Nanobody replacements against a Corynebacterium HAD family hydrolase

The target is a HAD family hydrolase from Corynebacterium: MPEERAMELFQVYLKHYADSWRAYPDAVDALRRALATSATVGIFTNGAQDLQKDKLVRTGLWDDRLVMFATAQLGAAKPQPASYAAVLERLALPAESVLVIGDSLRNDVLGSRAAGMHAIHLDRTGAGEVASLREIEFA

The starting nanobody, numbered sequentially rather than by an antibody scheme, is: QLQLVESGGGLVQAGGSLRLSCTASGSNTNMGWFRQGPGKEREFVAYILARGGSTYYADSVKGRFTISRDNAKNTLYLQMNSLKSEDTAVYYCAAFDRTILGGLVWGKGTRVTVSS

Every structure and verdict here is a computed view of the interface, with nothing measured in a laboratory.

1. The first step is Y47Q, at the edge of the binder's CDR2. The starting design has no reliable placement on the target, so the tyrosine's partners are unknown. Is Y47Q predicted to be the better binder? No, it is predicted to be worse. The variant cannot be placed reliably either, so contacts offer no explanation, and the starting sequence remains the working design.

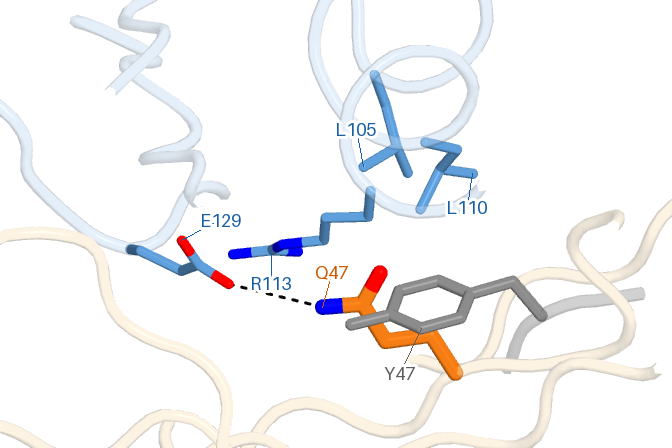
Close-up of Y47Q, with the old side chain in gray, the new one in orange and target residues L105, L110, R113 and E129 in blue. Dashes in these pictures mark polar contacts in a single prediction; the discussion ignores those that don't recur across predictions.

2. Y47T replaces the same tyrosine, its contacts still unknown, with a small, branched threonine. Is this likely to hurt the interaction? Yes, the prediction is that it does. The binding position remains uncertain, but since two smaller polar residues both fall short, the aromatic ring may matter. Y47 stays.

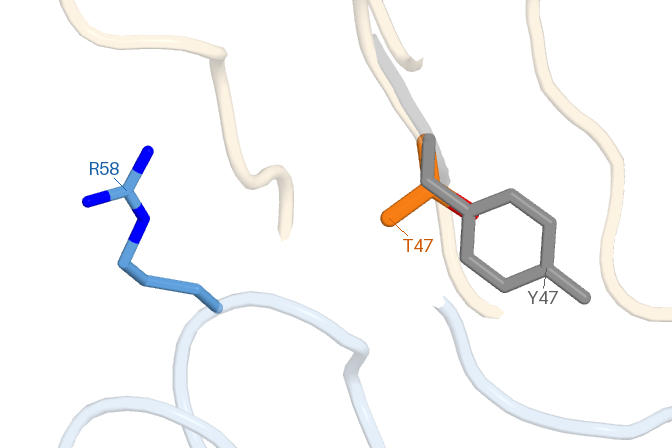
Close-up of Y47T and target R58, with the old binder laid onto the new pose.

3. I100L moves a methyl branch on a CDR3 residue that has no dependable contacts so far. Is it an improvement over the working design? Yes, it is a predicted improvement, and it is carried forward. The binder now takes a defined position, with the backbone of L100 hydrogen bonding to H118 in a target strand. Leucine branches farther from the backbone than isoleucine does, which may help the loop adopt the shape this bond requires.

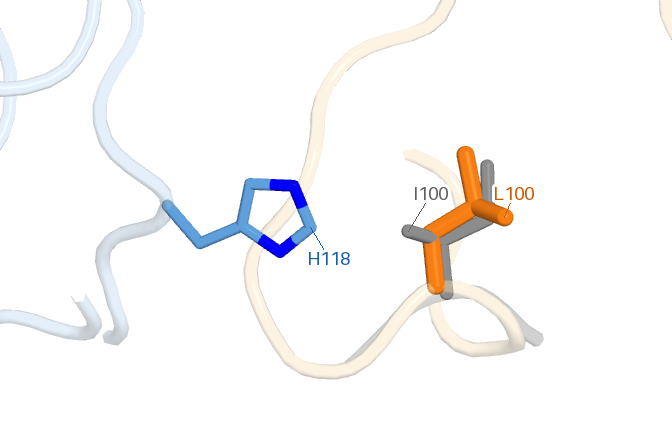
Close-up of I100L with target H118.

4. G102V adds a branched side chain to a CDR3 glycine whose backbone hydrogen bonds to that of target A119, in the same strand as H118. Would you call it better, worse or a tie? Far worse, by prediction, and the binder loses its defined position. Glycine probably allows a close approach or a backbone bend that valine cannot manage.

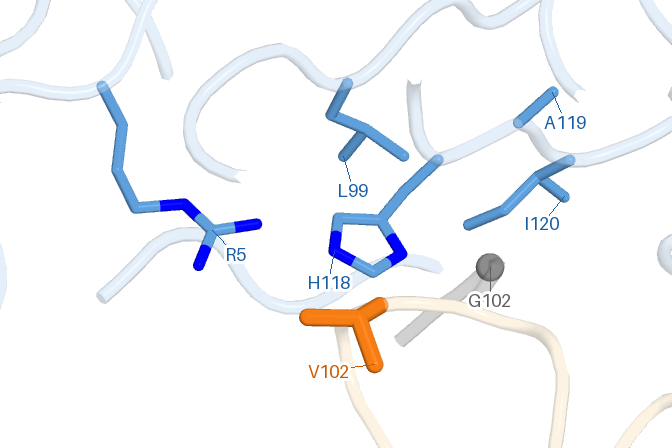
Close-up of G102V with target R5, L99, H118, A119 and I120.

5. G102L puts leucine in place of that glycine, the backbone partner of target A119. Is this variant predicted to bind better? No, it is predicted to be far worse, and no trustworthy arrangement of the complex emerges. Moving the branch outward does not help here, which suggests that the difficulty goes beyond valine's particular shape.

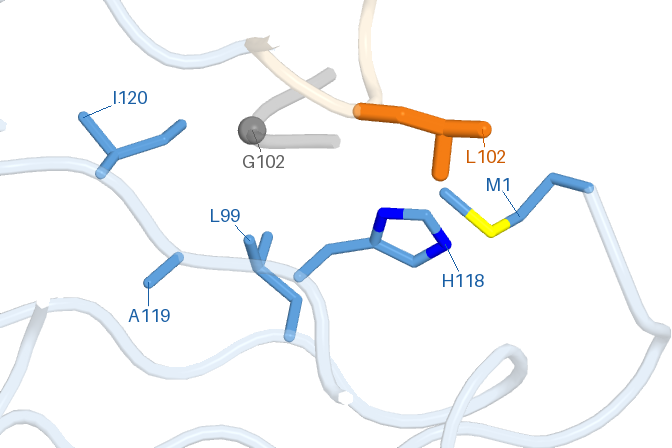
Close-up of G102L with target M1, L99, H118, A119 and I120.

6. L100N exchanges the leucine whose backbone bonds to target H118 for a polar residue of similar size. Should we expect the interaction to suffer? Yes, the predicted damage is large, and the binder no longer settles on a clear site. Isoleucine, leucine and asparagine all offer the same backbone atoms, so leucine's shape and nonpolar character may act indirectly, by organizing the loop.

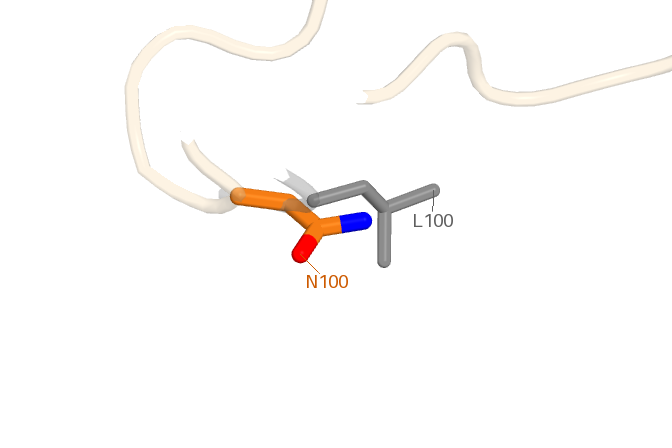
Close-up of L100N, with no target residue drawn.

7. L104M alters a CDR3 leucine that rests against R113, in a target helix. Does it improve on the working design? Yes, modelled binding improves, and M104 is kept along with L100. Methionine lies against the same arginine, so the contacts alone do not explain the gain. Its flexible, unbranched chain may fit more comfortably along the arginine's hydrocarbon stem.

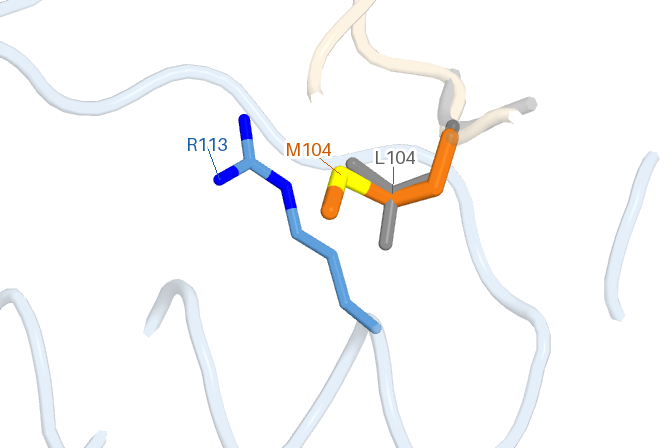
Close-up of L104M with target R113.

8. N30R brings a positive charge to a CDR1 position where asparagine only grazes E129, an acidic residue in a target loop. Is the result better, worse or level? The computed result is far worse. The variant has no dependable placement, leaving the cause unclear, though arginine's bulk or its repulsion by target R113 could contribute. One opposite charge nearby does not guarantee a useful salt bridge.

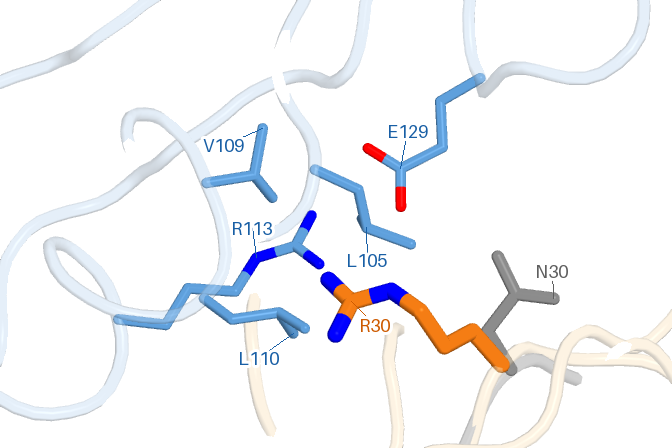
Close-up of N30R, with the variant laid onto the earlier design's pose beside target L105, V109, L110, R113 and E129.

9. G102R places a long, charged side chain where glycine pairs with the backbone of target A119. Is the arginine variant predicted to be the stronger binder? No, it is predicted to be much weaker. R102 lies against target L99 and H118 and makes a backbone hydrogen bond to H118, but it also sits near the positive charge of target R5. Binder L100 and L101 lose their own bonds to H118, and L101 leaves target L99. The arginine appears to gain its contacts by displacing its neighbors.

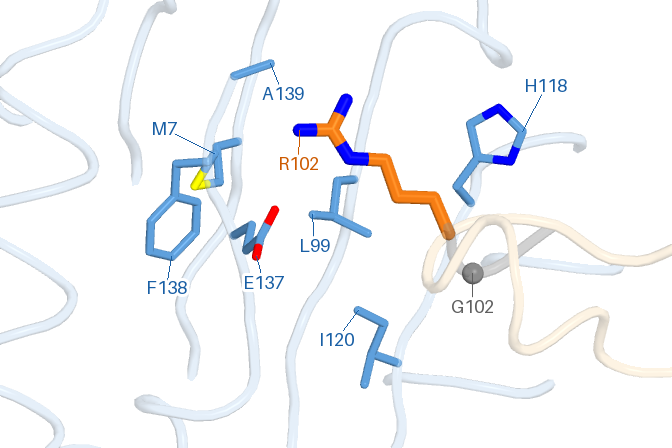
Close-up of G102R with target residues including L99, H118, I120 and E137.

10. G102A adds just a methyl group to the glycine bonded to target A119. Is so small a replacement likely to harm the interaction? Yes, it is predicted to harm it greatly. Alanine keeps the backbone bond and touches target I120, yet binder L101 loses its packing against target L99. Keeping the bond is evidently not enough, and even a methyl group may strain or shift the loop.

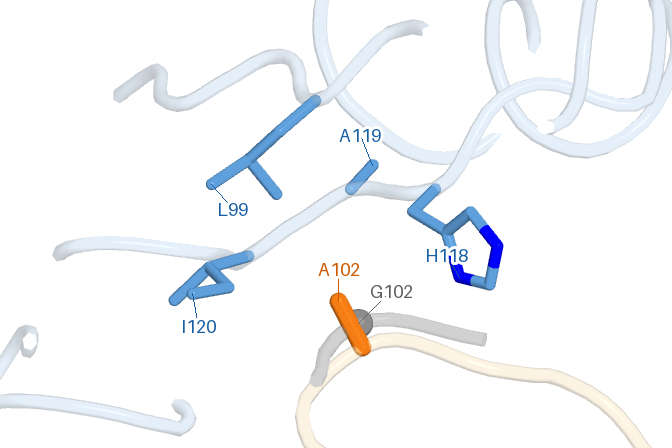
Close-up of G102A with target L99, H118, A119 and I120.

11. L101P changes the CDR3 leucine that packs against target L99 and hydrogen bonds through its backbone to target H118. Is this an advance on the working design? No, it is a large predicted setback, with no well-defined complex. Proline lacks a backbone NH, restricts the loop's shape and has less nonpolar reach than leucine. Any of these could spoil the fit against the target's strands.

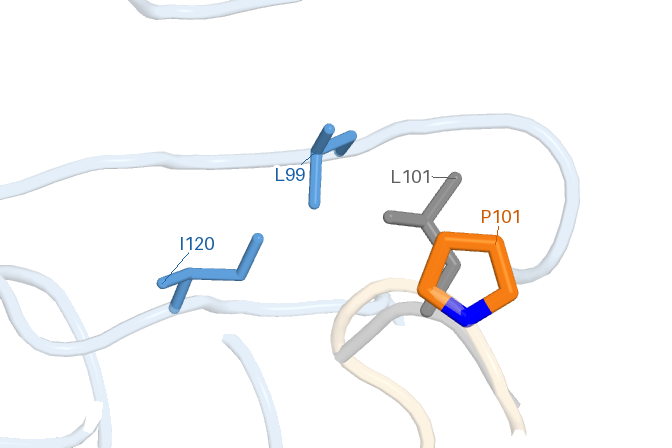
Close-up of L101P with target L99 and I120.

12. G102H sets a polar ring at the glycine that pairs with target A119. Which fits here: better, worse or tied? Worse, by a wide predicted margin. Histidine touches target I120, but the A119 bond disappears, as do the bonds from binder L100 and L101 to target H118 and the packing of L101 against target L99. With small, large, nonpolar and charged replacements all faring badly, the position probably needs glycine's compactness or backbone freedom.

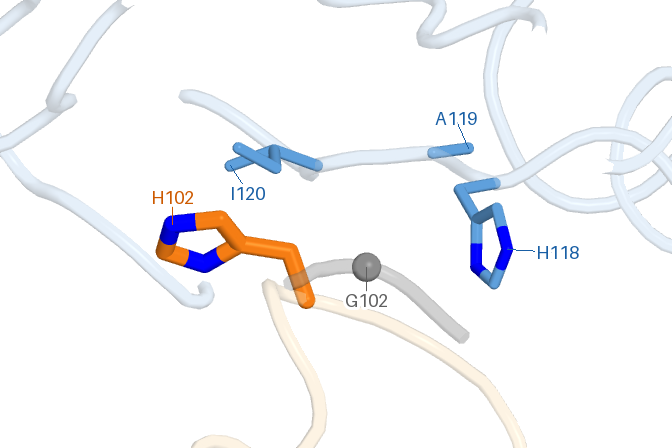
Close-up of G102H with target H118, A119 and I120.

13. R98K keeps the positive charge of a CDR3 arginine that hydrogen bonds to the backbone of target E129. Is lysine predicted to give the better binder? No, the two are predicted to be comparable, and the working design retains R98. Lysine makes no lasting contact with the target, which suggests that the arginine's bond contributes little.

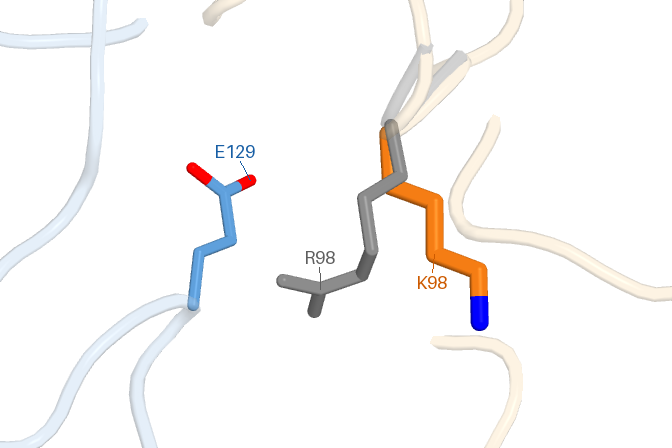
Close-up of R98K with target E129.

14. G103L enlarges a CDR3 glycine that only brushes target H118. Is that likely to weaken binding? Yes, weaker binding is predicted, so G103 stays. Leucine packs against H118 and binder L101 reaches target I120. However, binder F96 parts from target R113, L100 loses its bond to target H118, and L101 leaves target L99. The added bulk seems to rearrange the loop at a net cost.

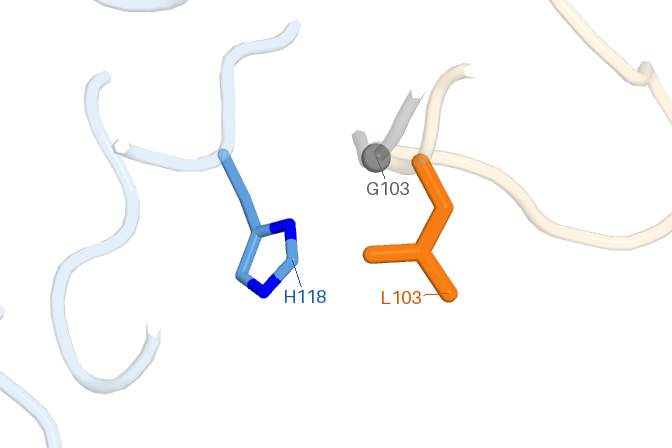
Close-up of G103L with target H118.

15. F96E puts an acidic residue near the start of CDR3, where phenylalanine lies against target R113 and E129. Is it an improvement over the working design? Yes, it is a large predicted improvement, and it is kept. E96 still packs against R113 and now forms a salt bridge with it, which probably outweighs the nearby negative charge of E129. Elsewhere, binder E41 gains contact with target A85 and binder L101 with target I120. Binder F34 and Y47 move off target R113 and L105, respectively, and binder R98 gives up its bond to E129.

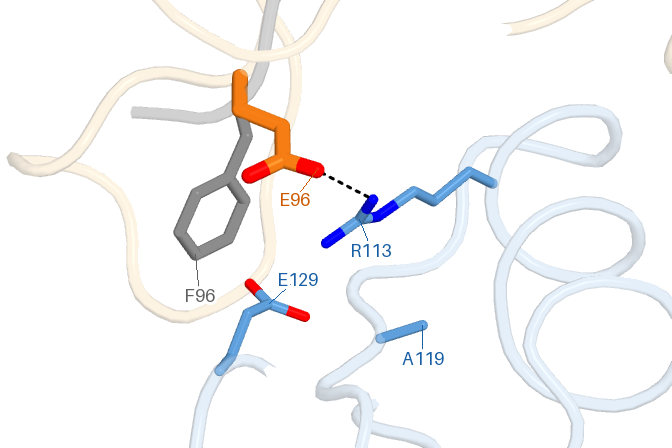
Close-up of F96E with target R113, A119 and E129.

The best design of the series carries F96E+I100L+L104M. It is predicted to bind far better than the start, and its interface is modelled with confidence.

Its sequence is: QLQLVESGGGLVQAGGSLRLSCTASGSNTNMGWFRQGPGKEREFVAYILARGGSTYYADSVKGRFTISRDNAKNTLYLQMNSLKSEDTAVYYCAAEDRTLLGGMVWGKGTRVTVSS

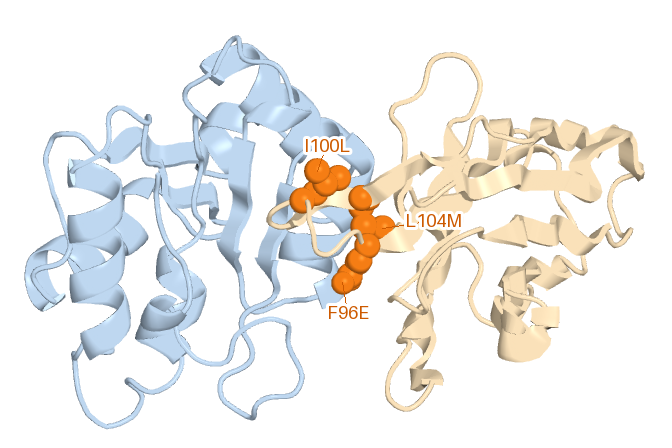
The whole final complex, with the target in pale blue, the binder in pale orange and the side chains that differ from the start as orange spheres.

The predictions favor a binder that surrounds target R113 while laying CDR3 along the strand from H118 to I120. Around the arginine, they prefer glutamate at binder position 96 for a salt bridge and methionine at 104 for flexible packing. Binder W106 also rests against it, and Y47 and the backbone of G102 hydrogen bond to it. Along the strand, they favor leucine at 100, leucine at 101 to cover target L99 and I120, glycine at 102 to pair with the backbone of target A119, and glycine at 103.

The rest of the modelled interface lies on the target's helices. The binder's aromatic residues F34, F44, Y47 and Y56 cover target A114, L110 and L105, while binder D59 forms a salt bridge with target R106. Binder R42 bonds to the backbone of target A114, and binder E41 rests against target P81 and A85. Of these binder positions, only 47 is varied here, so the needs of the others are inferred from structure alone.

The predictions argue against adding a side chain at binder position 102, bulk at 103, proline at 101, asparagine at 100, arginine at 30, or a smaller polar residue at 47. Above all, they disfavor new contacts that come at the expense of the loop's fit along the target strand.